# Refining a helical minibinder against a DUF7793 protein

The starting design was a 79-residue minibinder that laid two helices against a DUF7793 domain-containing protein from Flavobacteriaceae. All structures and binding outcomes described here came from computational prediction, and none was measured.

Target sequence: MCRYFENDYSSYRLEGGILHVTYHNRIYIDLDAAIRIVDDRIALHEGRALPVLCDVRSVAGINKPARHYLAIEGSTLIRAVAFLVEPAVSEAMSQFYIRTSYPPIPTRSFKKKEEALKFLRPFVEGKDGLK

Starting design: MKEKLHKMAEEMVKVSKENKQTIKKLQKEVPKAKDPGWKQIMLNTVIQMEKDNQEDIQKTIKLYEAYGGKSGYIYKLMQ

Predicted structure:
């Protein structure tokens, strides 16, 4: 069974121990948006650290304050993050983000969902094996 | 002290160059976009990335100079 939540910026689905975040079509992420995206995500964790799949293919843009916020406060309770990207915008934005915001958690971008999930799978833990 | 400062300058120049390549790649895709709204989003992204990259390298130059570095070194690294 999966849990689902949606706000003005993104939708969230917890499935198979991986939190799936899909950004809405052509949204622009400023600081206020980033704060809300992170707050609503954290609520779904219920205190558990989780691997996260972020589908950013439809994002229109993100400013510098939002990038900094997502890299630091936005890493809260994330074991690892995989960005699902496509040519041209989301691929370029993800590379720019990784190089300039230096997230403190394992972070990679992928064009194929199956490869993103493969990267995240080692970070999925049973209730007794979380470390 | 001088070693750490040079290392910082080298890393920031490397990041700036990599960002320029990312921006160039995106720029080449702009005329290929079929949707006018998406084409405008791509162009705005190029403009923002260029601005951010330029601001970051200028901030690096100012810090380098503030700690006694000569900006000519950074400009040579950028070549």
């Amino acid at each position: 069974m999966c849990r689902y939540f949606e706000n003005d910026y993104s939708s969230y689905r917890l499935e198979g121990g991986i939190l799936h975040v899909t950004y809405h079509n052509r949204i622009y992420i400023d600081l206020d948006a980033a704060i809300r995206i992170v707050d609503d995500r954290i609520a779904l964790h219920e205190g558990r650290a989780l691997p996260v799949l972020c589908d950013v293919r439809s994002v229109a843009g993100i400013n510098k304050p939002a990038r900094h916020y997502l890299a630091i406060e936005g890493s809260t309770l994330i074991r690892a993050v995989a960005f699902l990207v496509e040519p041209a915008v989301s691929e370029a934005m993800s590379q720019f983000y990784i190089r300039t915001s230096y997230p403190p958690i394992p972070t990679r971008s992928f064009k194929k969902k199956e490869e993103a999930l493969k990267f995240l799978r080692p970070f999925v833990e049973g209730k007794d094996g979380l470390k | 002290m001088k070693e750490k400062l040079h290392k910082m300058a080298e890393e920031m120049v490397k990041v700036s160059k990599e960002n320029k390549q990312t921006i160039k790649k995106l720029q080449k895709e702009v005329p290929k976009a079929k949707d006018p709204g998406w084409k405008q989003i791509m162009l705005n992204t190029v403009i923002q990335m260029e601005k951010d990259n330029q601001e970051d390298i200028q901030k690096t130059i100012k810090l380098y100079e503030a700690y006694g570095g000569k900006s000519g070194y950074i400009y040579k690294l950028m070549q």

The binder's first helix ran along the target's Ala88, Val89, Ala92 and Phe96, with Glu18, Asn19 and Thr22 making polar contacts to the target's Arg99. On the second helix, Trp38, Ile41, Met42, Thr45 and Met49 covered a largely nonpolar surface that included the target's Ala60, Val89, Met93 and Phe96. Salt bridges lay at either end, from the binder's Asp35 to Arg26 and from its Asp52, Glu55 and Asp56 to the basic patch of Lys64 and Arg67.

A script chose replacements in the binder. Each mutant was built from and compared with the template, meaning the best design up to that point.

## 1. K25R and I41T

The binder's Lys25, in the first helix, only grazed the target's Glu91, while Ile41, in the second, rested against Arg26 and Ala60. Together, the replacements were predicted to be very harmful. The mutant could not be placed reliably on the target, so its contacts were unknown. A smaller, polar threonine may have weakened the packing at 41, but the two effects could not be separated.

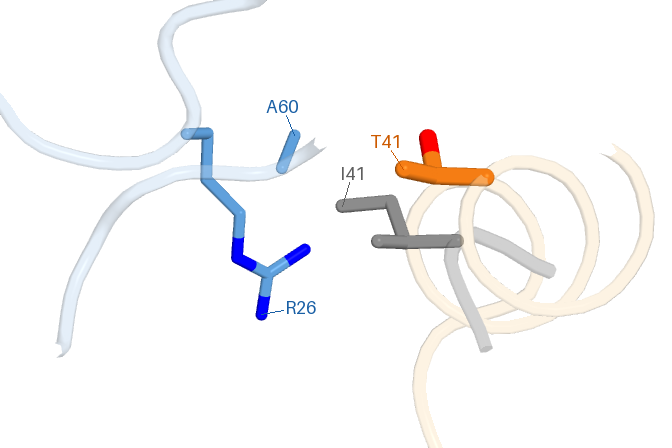
I41T near the target's Arg26 and Ala60, with the old side chain in gray, the new one in orange and target residues in blue. Only one of the repeated predictions is pictured each time, with dashes for its possible hydrogen bonds; the text follows the consensus of the predictions, so the two can differ.

## 2. D52E

Asp52, in the binder's second helix, touched the target's Lys64 and Phe96 and formed a salt bridge with Arg67. With glutamate there, predicted binding was stronger, and this mutant became the template.

Glu52 kept the same partners. Elsewhere, the binder's Gln48 gained a hydrogen bond to the backbone of Ile62, while Glu55 lost its salt bridge to Lys64. The extra methylene perhaps let the acid reach Arg67 while the helix settled more comfortably.

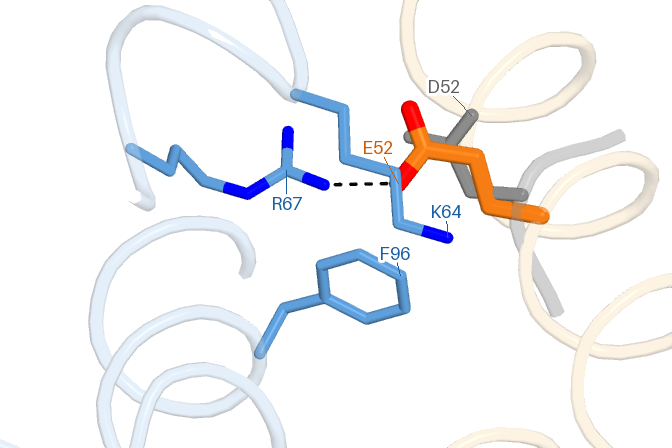
D52E beside the target's Lys64, Arg67 and Phe96.

## 3. I41L

In this template, the binder's Ile41 lay against the target's Arg26, Ala60 and Val89. The leucine mutant came out behind in the prediction. Leu41 retained only Ala60, although the binder's Trp38 and Thr45 also picked up contacts with that residue. Since leucine and isoleucine are the same size and both hydrophobic, the position of the branch probably mattered.

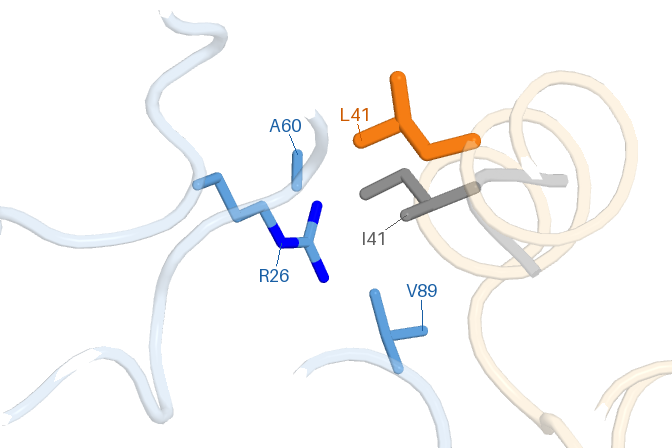
I41L among the target's Arg26, Ala60 and Val89.

## 4. E18Q

Glu18, in the binder's first helix, leaned on the target's Arg99 and shared a backbone hydrogen bond with it. Replacing the acid with its amide was predicted to be harmless, though no improvement, and the template stayed. Gln18 preserved both interactions, neither of which needs a negative charge.

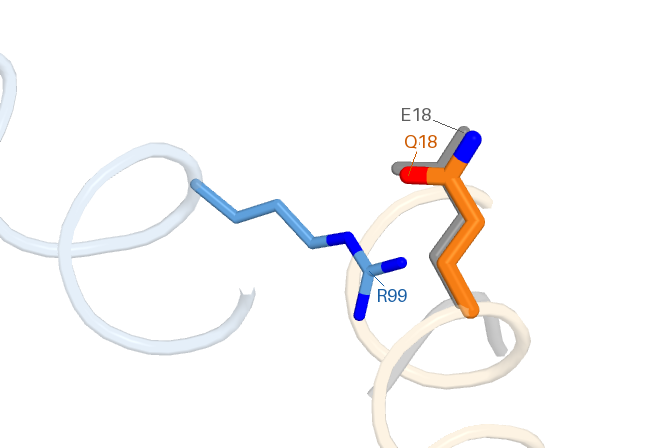
E18Q next to the target's Arg99.

## 5. M49L

The binder's Met49 reached from the second helix to Ala92, Met93 and Phe96 on a target helix. Leucine was predicted to be helpful and was carried forward alongside Glu52.

Leu49 held Met93 and Phe96 but released Ala92. The binder's Thr22 and Ile23 moved onto Phe96, while Glu52 left that ring and Leu26 left Ala92. In this pose, the shorter side chain may have given the first helix room to approach the aromatic ring.

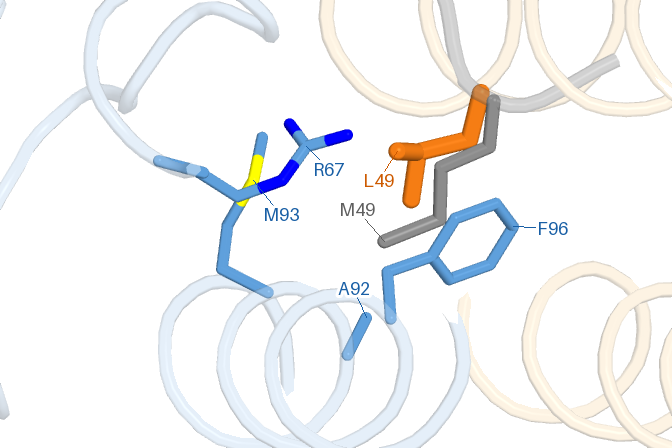
M49L with the target's Arg67, Ala92, Met93 and Phe96.

## 6. M12V and Q48I

Met12, in the binder's first helix, brushed the target's Tyr102, and Gln48, in the second, hydrogen-bonded to the backbone of Ile62. Predicted binding was weaker for the double mutant, which was dropped. Neither new residue stayed in contact with the target. Isoleucine cannot supply the side-chain hydrogen bond, a plausible cost, but valine at 12 could also have contributed.

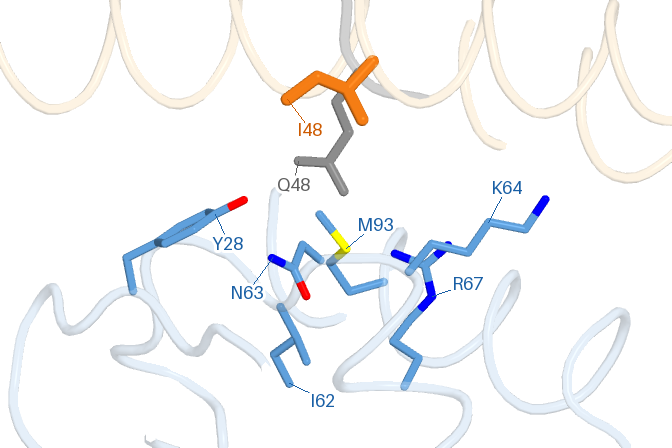
Q48I near the target's Ile62, Asn63, Lys64 and Arg67.

## 7. N53H

Asn53, in the binder's second helix, had only marginal contact with the target's Phe96. The histidine mutant fell far behind in the prediction. His53 found no lasting partner on the target, and the binder's Leu26 regained Ala92. These small contact changes did not explain so large a loss.

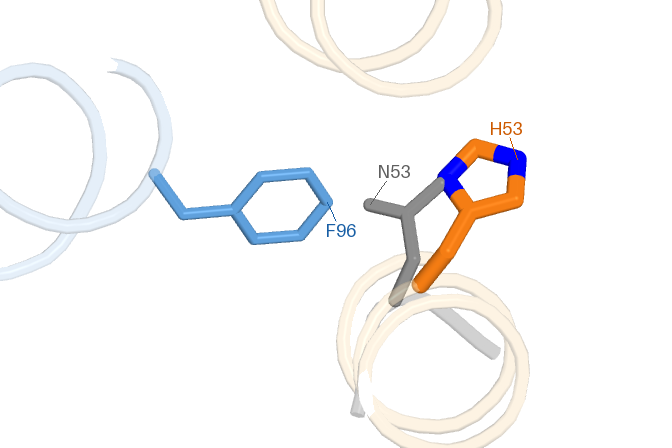
N53H near the target's Phe96.

## 8. K25D

The binder's Lys25 now formed a salt bridge with the target's Glu91 but also sat near the like charge of Lys111. Reversing its charge left predicted binding essentially unchanged, and lysine was retained. Asp25 did not engage the target consistently. Losing an attraction and a repulsion together may have balanced out, or the position may simply have mattered little.

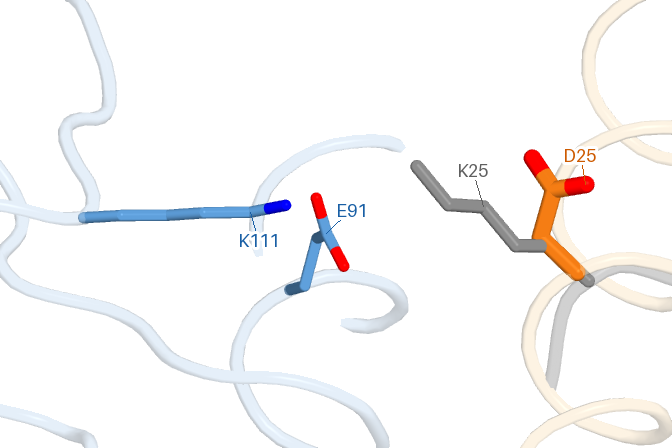
K25D with the target's Glu91 and Lys111.

## 9. E18F

At this stage the binder's Glu18 made a salt bridge to the target's Arg99, in addition to its packing and backbone hydrogen bond. Phenylalanine was predicted to be harmful. The ring still touched Arg99 but lost both polar interactions, while the binder's Leu26 picked up Ala92. Given the earlier glutamine result, the lost hydrogen bond or the added bulk was a likelier cause than the lost charge.

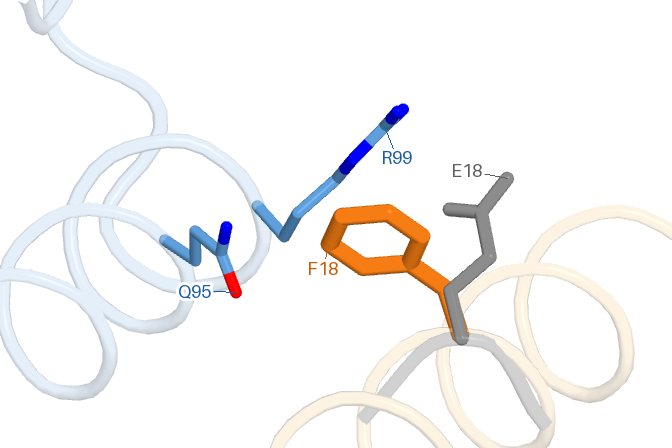
E18F beside the target's Gln95 and Arg99.

## 10. E18Q

Glutamine was tried again, this time in a template where the binder's Glu18 was salt-bridged to the target's Arg99. The mutant came out level in the prediction and was not adopted. Gln18 gave up the bridge but kept the packing and backbone hydrogen bond, suggesting that the ion pair added little.

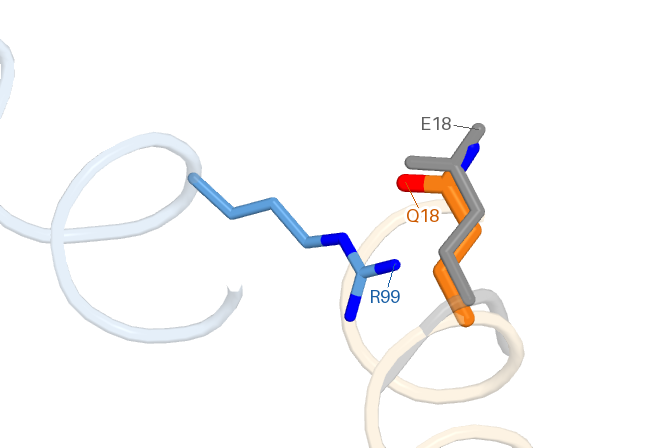
E18Q alongside the target's Arg99.

## 11. T45S

Thr45, in the binder's second helix, sat against the target's Met93. Serine was predicted to be harmless but brought no gain, so threonine stayed. Ser45 only skimmed Ala60, Val89 and Met93. The packing supplied by threonine's methyl group therefore seemed dispensable in this template.

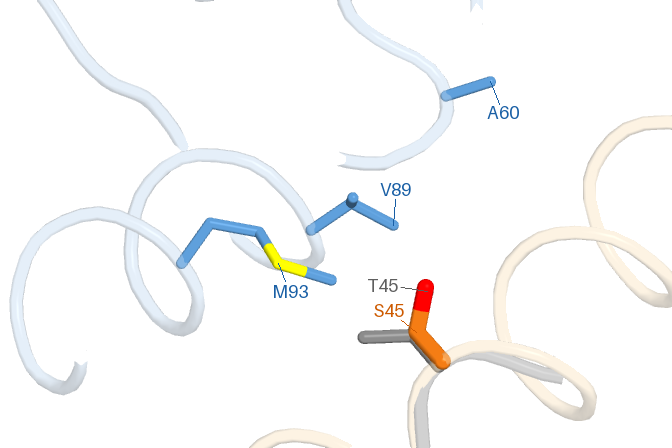
T45S near the target's Ala60, Val89 and Met93.

## 12. K39E and L49M

Lys39, early in the binder's second helix, had no persistent contact with the target, while Leu49 touched Met93 and Phe96. This mutant, which restored the original methionine, came out ahead in the prediction and became the template, with Glu52 still in place.

The binder shifted on the target. Glu39 settled against Pro87 and Val89, and Met49 now reached Arg67, Phe96 and Tyr97. The binder's Trp38 gained Ser58 and Val59. At the target's Arg99, Val15 moved in, while Glu18 lost its packing and both Glu18 and Asn19 lost their hydrogen bonds. Neither replacement could take the credit alone, but the better residue at 49 apparently depended on the pose and the rest of the sequence.

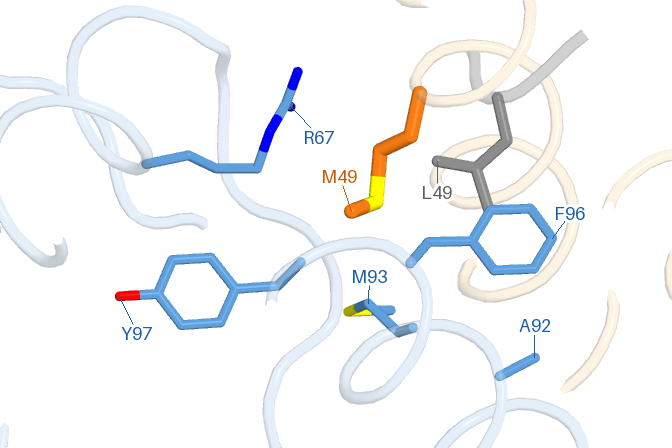
L49M among the target's Arg67, Ala92, Met93, Phe96 and Tyr97.

## 13. V46G and E50Q

Val46, in the binder's second helix, now nestled against the target's Ala92, Met93 and Phe96, whereas Glu50 hardly reached Phe96. Predicted binding was much weaker for this pair, and no trustworthy arrangement of the complex emerged. Glycine removes a hydrophobic side chain and tends to destabilize helices, making it the likelier culprit, although it was not tested alone.

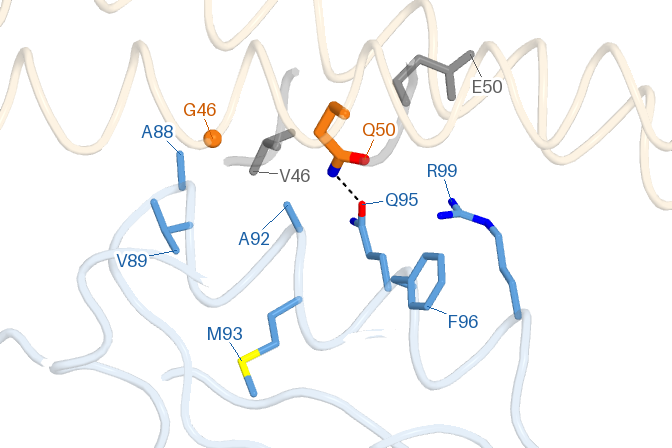
V46G and E50Q facing target residues that include Ala92, Met93 and Phe96.

## 14. I41Y and V46I

Both side chains were enlarged where the binder's Ile41 met the target's Ala60 and its Val46 met Ala92, Met93 and Phe96. The combination was predicted to be very harmful.

The pose moved. Tyr41 hydrogen-bonded to the backbone of Val59 and Ala60 and touched Val89, but Ile46 came away from the target. The binder's Thr22 and Ile23 also left Phe96, as Glu18 and Asn19 renewed contacts with Arg99. Extra bulk at either position may have displaced the hydrophobic face, a cost that the new hydrogen bonds did not appear to repay.

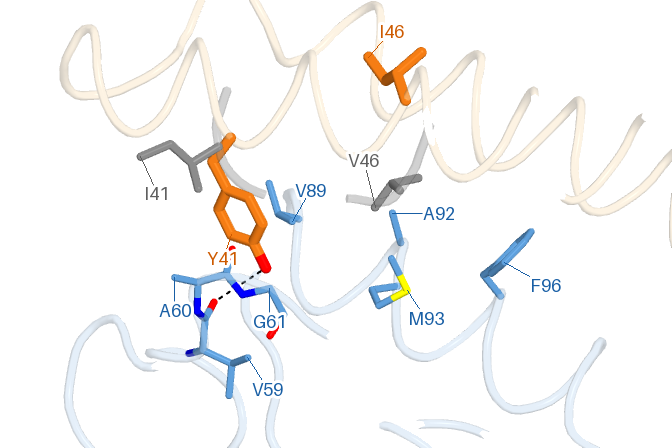
I41Y and V46I with target residues including Val59, Ala60, Val89, Met93 and Phe96.

## 15. E39Q

The binder's Glu39 lay against the target's Pro87 and Val89. Glutamine made no appreciable difference to predicted binding, and glutamate remained. Gln39 kept both contacts, which suggested that this nonpolar spot used the side chain's shape and methylene groups more than its charge.

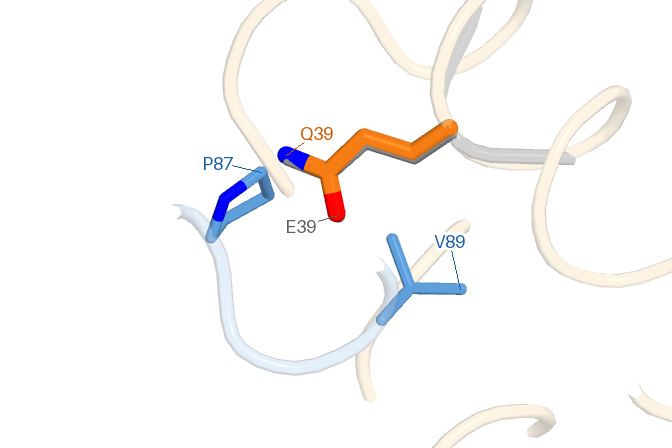
E39Q against the target's Pro87 and Val89.

## 16. N19L

Asn19, in the binder's first helix, touched the target's Phe96. With leucine in its place, predicted binding was far weaker. Leu19 still met the ring, and the binder's Asn53 joined it, but Thr22 and Ile23 lost Phe96 and Ile41 lost Ala60. Although leucine would seem a natural partner for an aromatic residue, it may have disturbed the way its neighbors shared that surface.

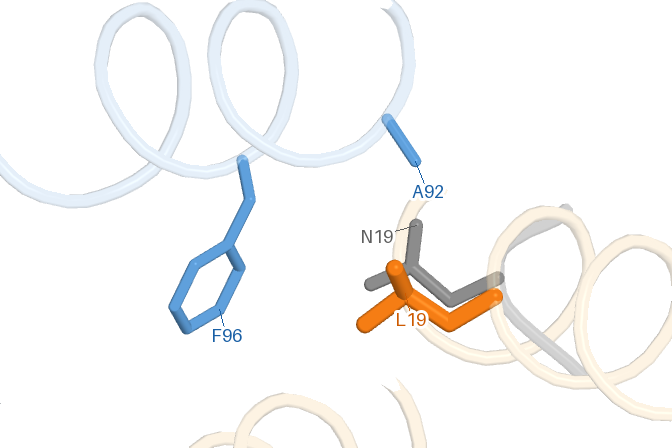
N19L near the target's Ala92 and Phe96, with the old binder superimposed on the new pose.

## 17. L43I

Leu43, in the binder's second helix, rested on the target's Val89. The isoleucine mutant came out far behind in the prediction. Ile43 kept Val89, but the binder's Glu39 lost Pro87 and Val89, and Ile41 lost Ala60. Branching closer to the backbone may have altered how this end of the helix sat on the target.

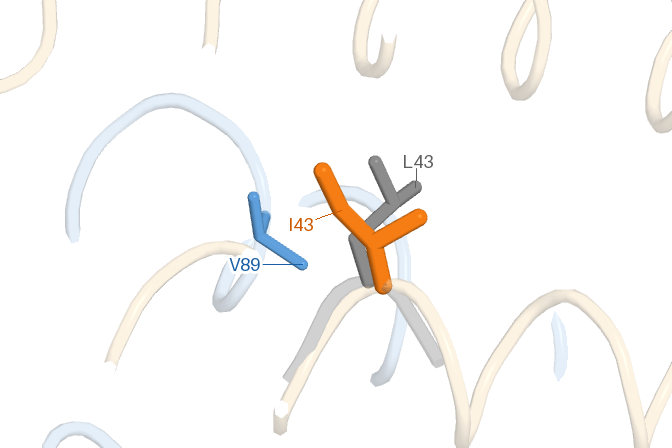
L43I beside the target's Val89.

## 18. N19F and V46G

The binder's Asn19 and Val46 both bordered the target's Phe96, and Val46 also covered Ala92 and Met93. Replacing them together was predicted to be severely harmful, so the template stood.

Phe19 touched Ala92 and Phe96, while Gly46 retained only a trace of contact with Met93. The binder's Glu11 gained a salt bridge to Arg99, though Lys14 brought a like charge close by. As with Leu19, the binder's Thr22 and Ile23 left Phe96 and Ile41 left Ala60. That resemblance suggested a problem at 19, which the missing valine may have compounded.

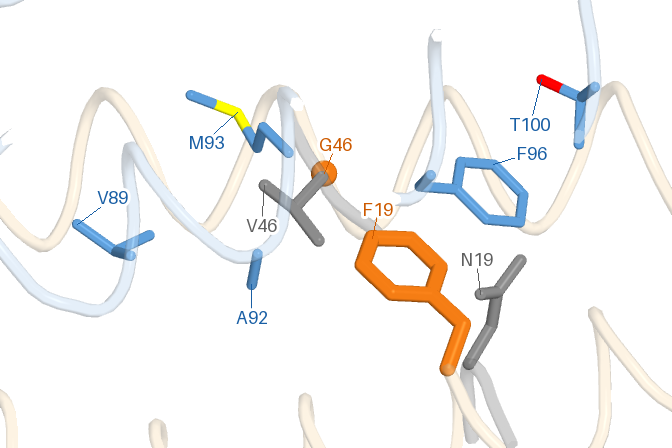
N19F and V46G around the target's Val89, Ala92, Met93, Phe96 and Thr100.

## The resulting design

The best design overall was mutant 12, which differed from the start only by K39E and D52E. Its predicted binding was much stronger than that of the starting design, and its interface was modelled with confidence.

Final design: MKEKLHKMAEEMVKVSKENKQTIKKLQKEVPKAKDPGWEQIMLNTVIQMEKENQEDIQKTIKLYEAYGGKSGYIYKLMQ

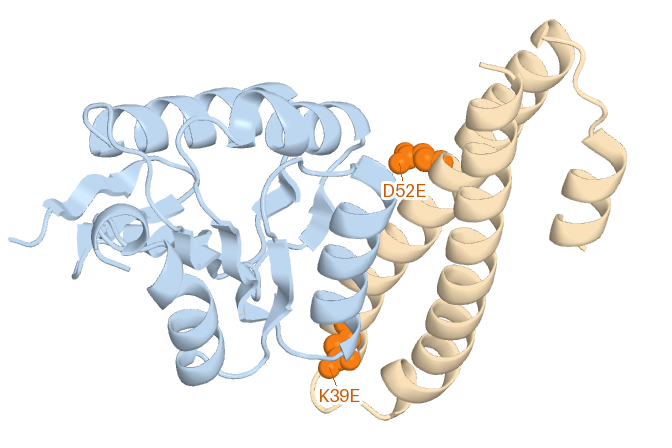
The final complex, with the target in pale blue, the binder in pale orange and side chains that differ from the start as orange spheres.

## What this target wants from a binder

The predictions favored a closely fitted, mostly nonpolar face over the target's Val89, Ala92, Met93 and Phe96. The binder's Met42, Leu43, Val46 and Met49 supplied it from the second helix, with Asn19, Thr22 and Ile23 meeting Phe96 from the first and Leu26 covering Val89. Trp38 and Ile41 extended the interface to Ala60. Position 49 suited leucine or methionine depending on context, and position 39 took glutamate or glutamine against Pro87 and Val89.

At the rim, the predictions favored glutamate over aspartate at binder position 52, facing the target's Lys64 and Arg67. Asp35 and Asp56 kept their salt bridges to Arg26 and Lys64, though neither was varied. Glutamine at 18, aspartate at 25 and serine at 45 were tolerated in the templates where they were tried.

The single replacements to avoid, according to the predictions, were phenylalanine at 18, leucine at 19 or 41, isoleucine at 43 and histidine at 53. Every pair that altered Ile41, Val46 or Gln48 also fared worse, although the blame could not be divided. Overall, the predictions favored preserving side-chain shape across the hydrophobic face, where even a swap between isomers was costly.